Mutating a nanobody against an Anaerovibrio HPr domain protein

A methionine stands out on the target's surface, where the nanobody's framework and second binding loop, CDR2, meet around its flexible, greasy side chain. The target is an HPr domain-containing protein from Anaerovibrio, possibly just one domain of it. All structures and binding effects described here come from computation, and none has been measured.

Target sequence: MQELNLKVLNKPGLHARPAKELVKFNKGIESDVVIKFNGKSANIKSMMAVMALGAKQDAEVTVTIEGPDEADVAKAVTEMFANGFGFPDEL

Starting nanobody: QLQLVESGGGLVQAGGSMRLSCAASGSITDYIMGWHRQAPGKQRELVAAILDGVTDDDDSVKGRFTISRDNTKNTVYLQMNSLKVEDTAVYYCARSDGGGDLKWDYWGQGTQVTVSS

Structure prediction before any mutation:
Amino acid sequence: MQELNLKVLNKPGLHARPAKELVKFNKGIESDVVIKFNGKSANIKSMMAVMALGAKQDAEVTVTIEGPDEADVAKAVTEMFANGFGFPDEL
Amino acid sequence: QLQLVESGGGLVQAGGSMRLSCAASGSITDYIMGWHRQAPGKQRELVAAILDGVTDDDDSVKGRFTISRDNTKNTVYLQMNSLKVEDTAVYYCARSDGGGDLKWDYWGQGTQVTVSS
């Protein structure tokens, strides 16, 4: 199991666009990826759950990753958070 | 102001199917669209959502309801299969402008779906 502590950089937070990208990313992996914030948990397979976390800009979230590809997934997730999920205009 | 108009509701027997439509007066392309329902005496609940071909649905309707949309017609659909009496509710179409919190900014008037045994 990998455990990451990451910061939400996007000005609108973990809104619709990052949530959608996480769902798309989930389709290409075998590990379970769960984001935890403020006592709530969201598996990244659900964009409704991710958005419901309420993680705004600068929120610090815990991401847990467990599965056969967890090391590669952890690297990819770190990069996704760091580059604003591919939306540099939101940084 | 965006207007959302639901249609397609009515009376249906348990085990049956029904398709709801939601016509938007403006673009839905870059927005989250969702179907909600409110049963008598219960809180309104989100049952399905769509953004850019990515869909999600609530566990209570998993595998039975399918949300879709036609961006050229600014229309959102909810295909409901294997209907149960507990699916009886007013169904609302909504649009979220995609803020950090999941927030539904525009709502339709609702369409009644009644499932009889």
């Amino acid at each position: 199991m990998q455990e990451l502590n990451l910061k939400v950089l996007n000005k609108p937070g973990l809104h619709a666009r990052p949530a959608k990208e996480l769902v798309k990313f989930n389709k290409g992996i075998e590990s379970d990826v769960v984001i935890k914030f403020n006592g709530k948990s969201a598996n990244i397979k659900s964009m409704m759950a991710v958005m419901a976390l309420g993680a705004k800009q600068d929120a610090e979230v815990t991401v847990t990753i467990e599965g056969p590809d967890e090391a590669d997934v952890a690297k990819a997730v770190t990069e996704m958070f760091a580059n604003g999920f591919g939306f540099p205009d939101e940084l | 102001q965006l207007q959302l108009v639901e249609s397609g509701g009515g009376l249906v027997q348990a085990g049956g199917s029904m398709r709801l439509s939601c016509a938007a007066s403006g673009s839905i392309t870059d927005y989250i669209m969702g179907w909600h329902r409110q049963a008598p005496g219960k809180q309104r609940e989100l049952v399905a959502a769509i953004l850019d071909g990515v869909t999600d649905d609530d566990d209570s309707v998993k595998g039975r309801f399918t949300i879709s949309r036609d961006n050229t017609k600014n229309t959102v659909y909810l295909q409901m299969n294997s209907l149960k009496v507990e699916d009886t509710a007013v169904y609302y179409c909504a649009r979220s402008d995609g803020g950090g919190d999941l927030k539904w900014d525009y709502w339709g008037q609702g369409t009644q779906v009644t499932v009889s045994s």

Numbering runs sequentially along each chain rather than following an antibody scheme. The methionine is the target's Met48, touched by the binder's Leu46, Ala49 and Asp56. Mutations are always in the binder, and each variant is made from, and compared with, the best design so far, called the parent sequence.

Under D52W, the predicted affinity moves downward. In the parent sequence, Asp52 of CDR2 forms a salt bridge with the target's Lys20. Tryptophan replaces that complementary charge with bulk, a plausible cost, although the variant has no reliable pose to inspect.

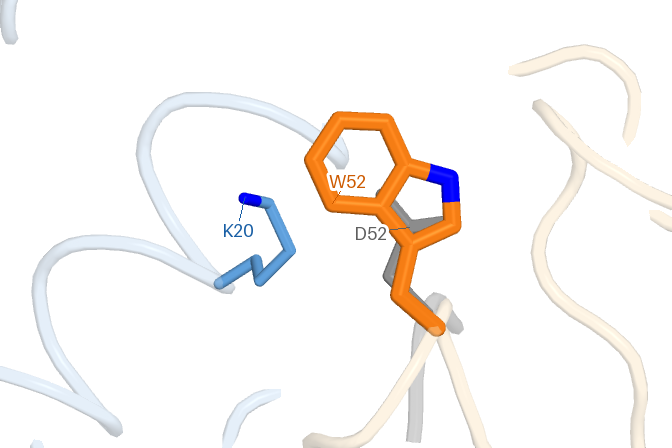
D52W beside the target's Lys20, with the old side chain gray, the new one orange and target residues blue. Throughout, dashed lines are the polar contacts of just the one model drawn; the description keeps to bonds found in a majority of the models.

In terms of binding, L51F + G100Y is predicted to make the nanobody far superior to the parent sequence. In CDR2, Phe51 keeps leucine's contacts with the target's Ala16, Lys20 and Met47 and adds Arg17. In CDR3, Tyr100 trades glycine's backbone hydrogen bond with the target's Pro12 for packing against Gly13, Gly54, Ala55 and Lys56.

Nearby, the binder's Gly98 switches its backbone hydrogen bond from the target's His15 to Ala16, its Leu102 reaches Met48, and its Asp101 loses a salt bridge to Lys56. The rings probably cover more target surface, though their contributions cannot be separated here. Both mutations carry forward.

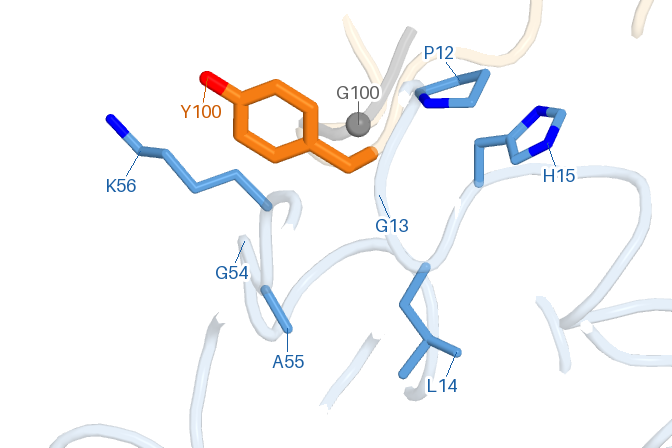
G100Y among the target's Pro12, Gly13, Gly54, Ala55 and Lys56.

For D56S + G98E, we'd expect weaker binding than the parent sequence's. Ser56 preserves aspartate's hydrogen bonds to the target's Ser46 and Met48 backbone, and Glu98 keeps the backbone bond to its Ala16. CDR3 gains hydrogen bonds elsewhere while losing some packing, so the contacts do not clearly explain the decline.

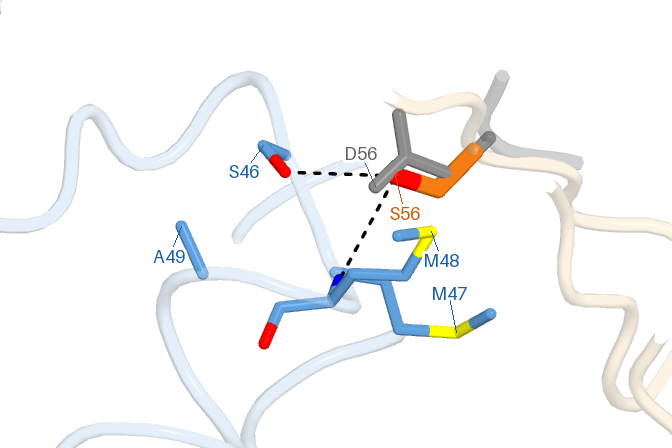
D56S beside the target's Ser46, Met47 and Met48.

The computed binding outlook for D56T + D57E is strongly negative. The binder's Asp56 normally hydrogen-bonds at the start of a target helix, where exposed backbone NH groups suit a negative charge, while Asp57 only grazes the target's Met48. Neutral, branched threonine may fit that spot poorly, but no dependable pose emerges.

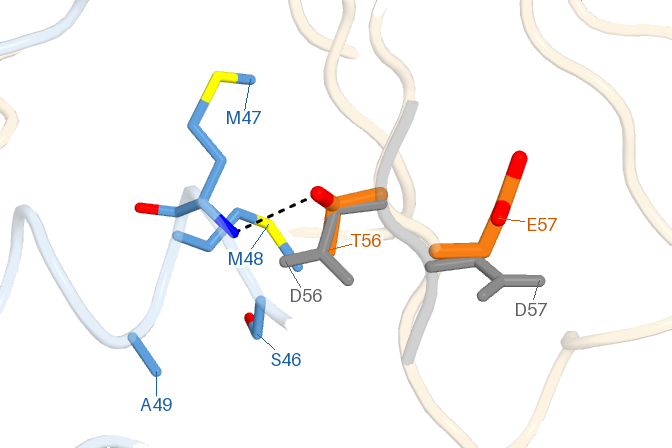
D56T + D57E near the target's Ser46 through Ala49.

When D56Y + Y100N is compared with the parent sequence, its modelled binding is much worse. It puts a large ring at the binder's compact hydrogen-bonding position 56 and removes the ring lying against the target's Gly54 through Lys56. Either could hurt, and the new contacts are uncertain.

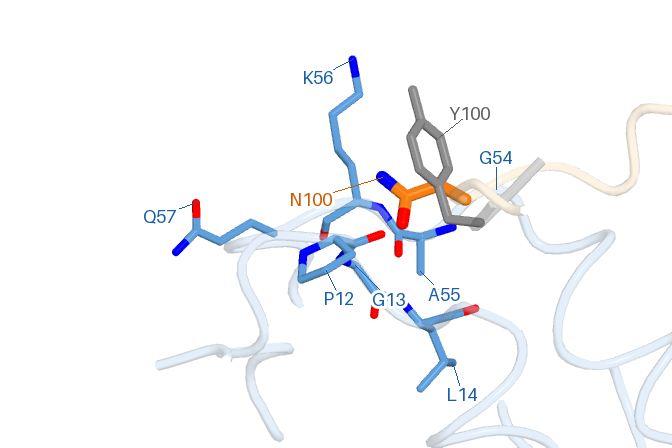
Y100N near the target's Gly13, Gly54 and Lys56, with the variant laid onto the earlier design's pose.

Under V54Y + D101P, predicted affinity falls sharply. Tyr54 in CDR2 keeps valine's contacts with the target's Lys20 and Val23 and extends to Lys24 and Lys27. However, Pro101 loses aspartate's faint contacts, Gly98 loses its bond to the target's Ala16, and Leu102 leaves the target's Met48. Proline may distort CDR3 enough to outweigh any added packing.

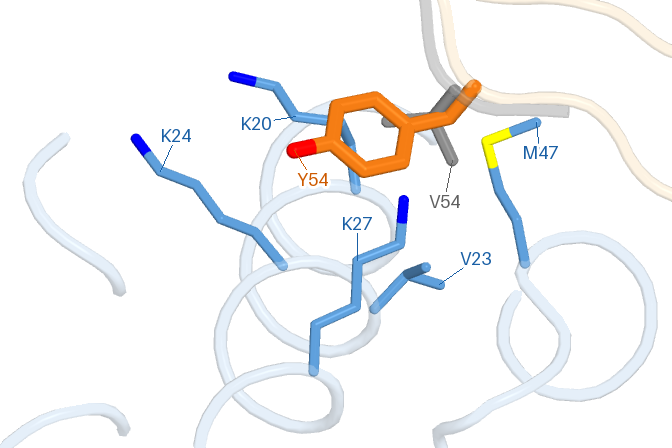
V54Y beside the target's Lys20, Val23, Lys24 and Lys27.

I50V + F51V is expected to leave the binder far inferior to the parent sequence. Position 50 only brushes the target's Met47 with either side chain. Val51 keeps that methionine but loses the ring's contacts with the target's Ala16, Arg17 and Lys20, and the binder's Gly98 bond disappears. Valine is probably too short to span this patch.

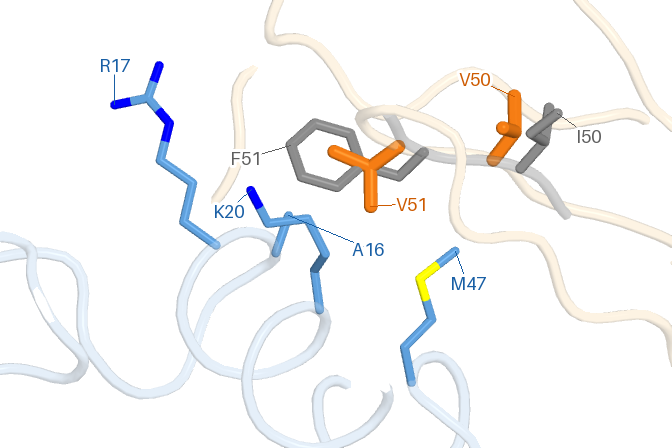
I50V + F51V facing the target's Ala16, Arg17, Lys20 and Met47.

For D56Y + Y100D, we'd expect much weaker binding. The binder gives up both the carboxylate that bonds to the target's Ser46 and the ring that covers its Gly54 loop. With no trustworthy pose, the blame cannot be divided from this variant alone.

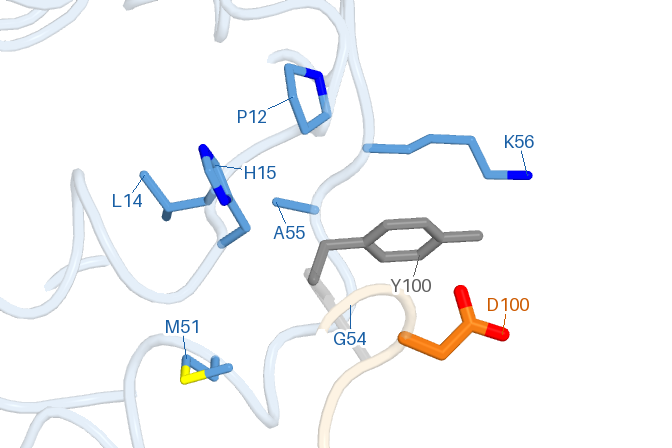
Y100D near the target's Gly54, Ala55 and Lys56, with the variant laid onto the earlier design's pose.

The predicted outlook for D56R + G98R is strongly negative. Long, positive side chains replace small residues that hydrogen-bond to the target's Met48 and Ala16 backbones. Crowding and repulsion from a lysine-rich surface are both plausible, but the complex cannot be placed with confidence.

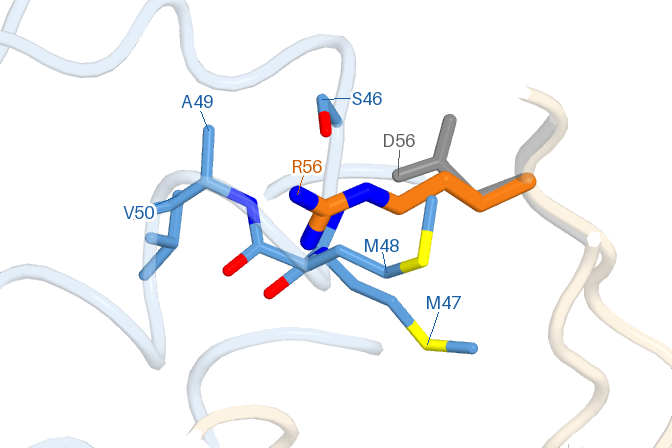
D56R near the target's Ser46 through Val50, with the variant laid onto the earlier design's pose.

Y100D alone is computed to bind worse than the parent sequence. Asp100 retains the target's Lys56 but loses Gly13, Gly54 and Ala55, and the binder's Gly98 bond goes too. An opposite charge near lysine apparently cannot replace broad packing. The steeper decline of D56Y + Y100D suggests that D56Y does harm of its own.

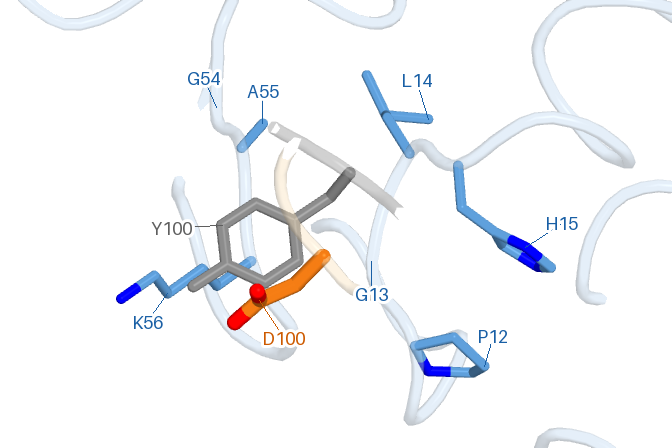
Y100D among the target's Gly13, Gly54, Ala55 and Lys56.

Under F51L + Y100D, modelled affinity moves downward. Leu51 loses the target's Met47, while Asp100 leaves tyrosine's patch and merely skims the target's Lys11 and Pro12. The binder's Gly98 bond and its Leu102 contact with Met48 also vanish, suggesting a looser fit without the rings.

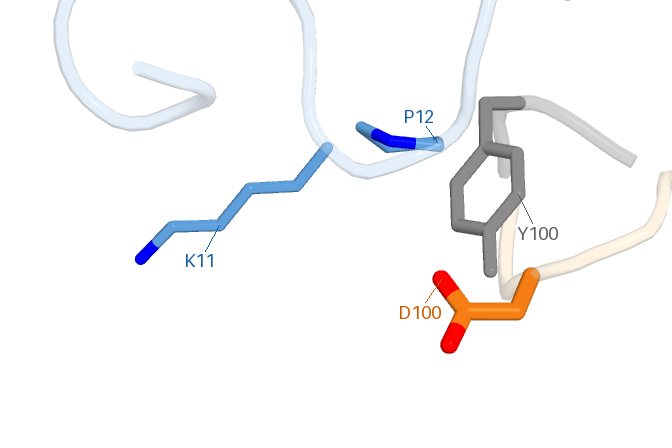
Y100D near the target's Lys11 and Pro12, with the old binder laid onto the new pose.

L102V is predicted to make the binder superior to the parent sequence. Like leucine, Val102 in CDR3 rests against the target's Met48 and Met51, but now the binder's Trp104 reaches Met48 as well. The shorter side chain may make room for tryptophan while keeping the patch hydrophobic. L102V joins the parent sequence.

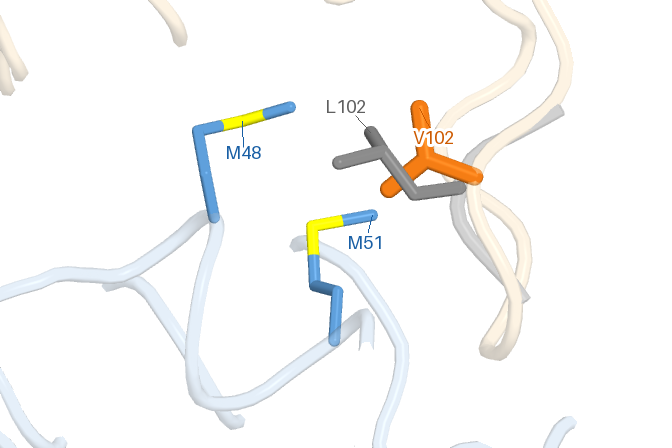
L102V against the target's Met48 and Met51.

For F51L + G98P, we'd expect much weaker binding. Leu51 loses the target's Arg17, and Pro98 bonds to the target's His15 instead of Ala16. The binder's Ile32 and Tyr100 also lose touch with the target's Met48 and Ala55, respectively. Proline's rigid backbone may compound the loss of the ring.

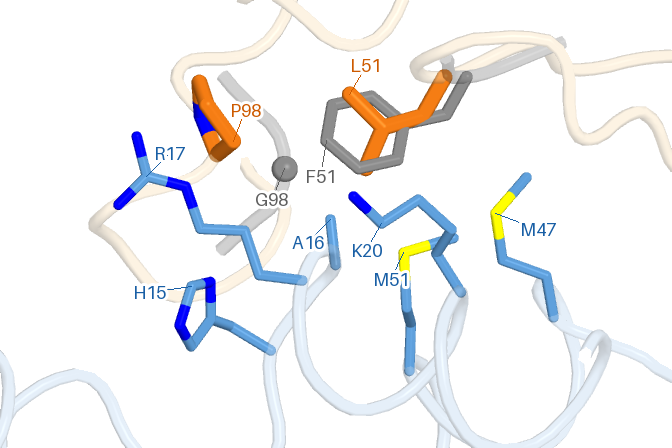
F51L + G98P near the target's His15, Ala16, Arg17 and Lys20.

The computed outlook for I32V + D57Y is positive. In CDR1, Val32 keeps the target's Met48 but gives up isoleucine's contacts with Ala16 and Met51. Tyr57, like the aspartate before it, has no persistent contact with the target. The contacts do not explain the gain, and both mutations carry forward.

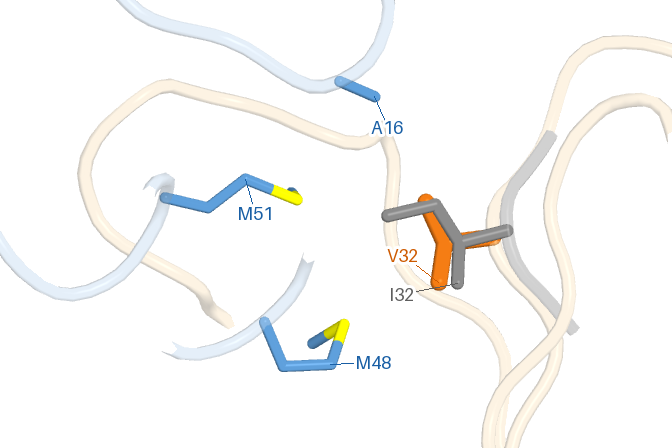
I32V beside the target's Ala16, Met48 and Met51.

Set against the parent sequence, D56P + G99A is predicted to bind far worse. A proline side chain cannot make Asp56's hydrogen bonds, and alanine adds a methyl group where CDR3 lightly touches the target's His15 and Met51. These are possible causes only, since the pose is unresolved.

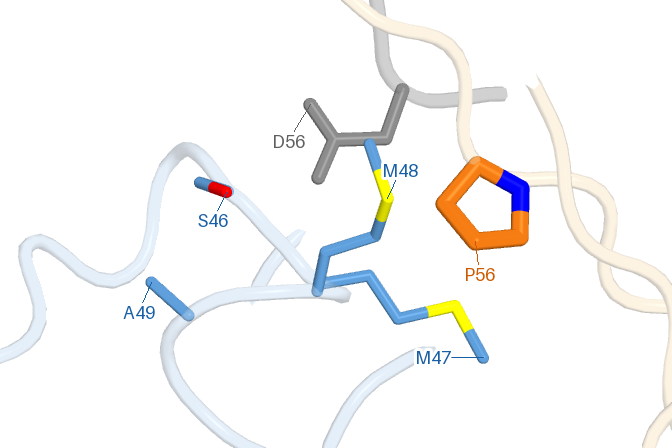
D56P beside the target's Ser46, Met47 and Met48.

Under Y100H, predicted affinity stays about level. His100 keeps the backbone bond with the target's Gly54 and the packing along Gly54, Ala55 and Lys56, exchanging the Gly13 contact for a hydrogen bond to Pro12's backbone. Another flat ring seems able to do the same job. The parent sequence retains tyrosine.

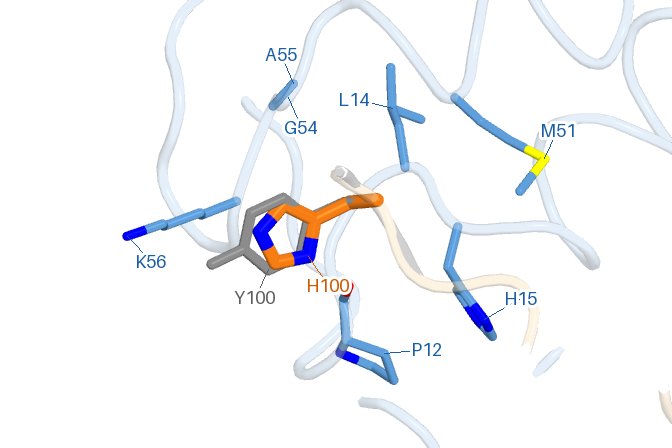
Y100H among the target's Pro12, Gly54, Ala55 and Lys56.

Y57D + V102L is expected to make the binder far inferior to the parent sequence. Asp57 scarcely reaches the target's Met48. Leu102 still touches the target's Met48 and Met51, but the binder's Trp104 loses Met48. This fits the idea that leucine crowds out tryptophan, although losing Tyr57 may also matter.

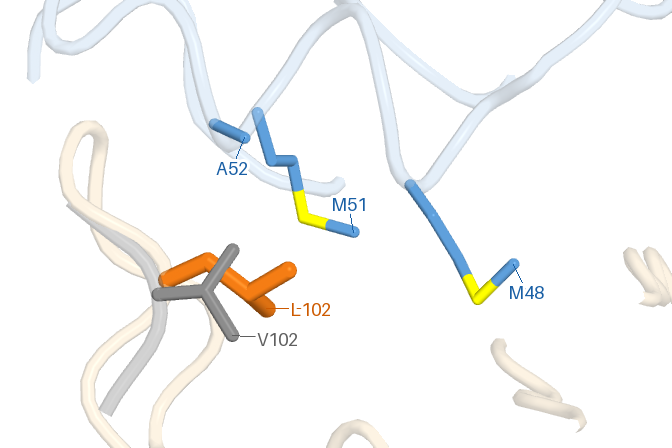
V102L beside the target's Met48, Met51 and Ala52.

For G98V, we'd expect much weaker binding than the parent sequence's. Glycine's backbone hydrogen bond with the target's Ala16 gives way to a glancing contact. Because this mutation stands alone, it points directly to position 98, where a branched side chain probably obstructs the close approach of the backbones.

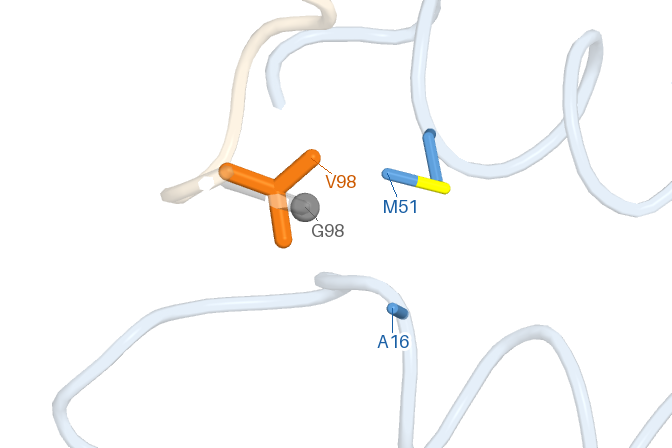
G98V near the target's Ala16 and Met51.

Compared with the parent sequence, F51L + Y100G has far worse modelled binding. Leu51 loses the target's Arg17, and Gly100 keeps the backbone bond to the target's Gly54 but none of tyrosine's packing. The binder's Gly98 bond is lost again, suggesting that one or both rings help seat CDR3.

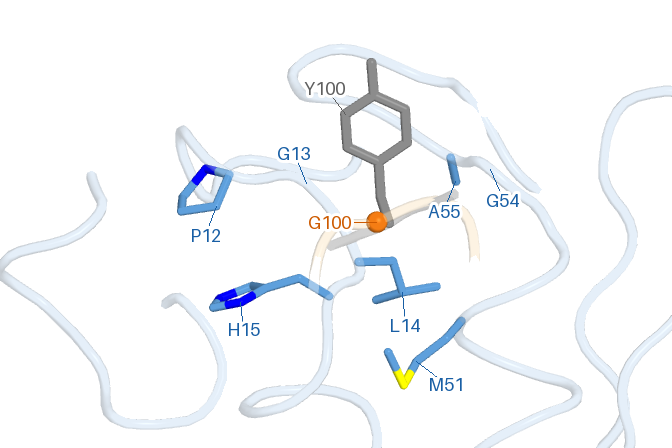
Y100G near the target's Pro12, Gly13, Gly54 and Ala55.

The best design overall carries I32V + L51F + D57Y + G100Y + L102V. It is predicted to bind far better than the starting nanobody, and its interface is modelled with confidence.

Final nanobody: QLQLVESGGGLVQAGGSMRLSCAASGSITDYVMGWHRQAPGKQRELVAAIFDGVTDYDDSVKGRFTISRDNTKNTVYLQMNSLKVEDTAVYYCARSDGGYDVKWDYWGQGTQVTVSS

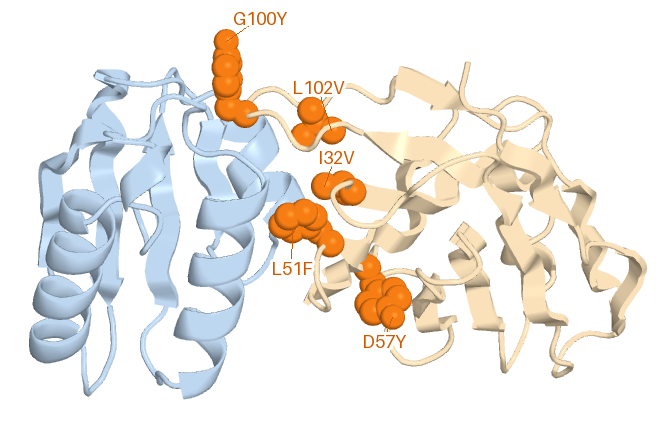
The final complex, with the target pale blue, the binder pale orange and side chains that differ from the start as orange spheres.

The predictions favor a binder that surrounds the target's Met48 with hydrophobic side chains: Val32, Leu46, Ala49, Val102 and Trp104, with valine preferred to leucine at 102. They also favor rings on the binder, with Phe51 against the target's Ala16 to Lys20 stretch and tyrosine or histidine at 100 along the target's Gly54 loop. Val32 and Tyr57 are supported only as a pair.

For polar contacts, the predictions favor keeping the binder's Asp52 opposite the target's Lys20, Asp56 beside the target's Ser46, and Gly98 against the target's Ala16 backbone. Every variant replacing Asp56 or Gly98 fares worse, although Asp56 is never changed alone. The changes to avoid, by these predictions, are removing those aspartates, replacing the rings with smaller nonaromatic side chains, adding bulk at 98 and, less certainly, putting proline into CDR3.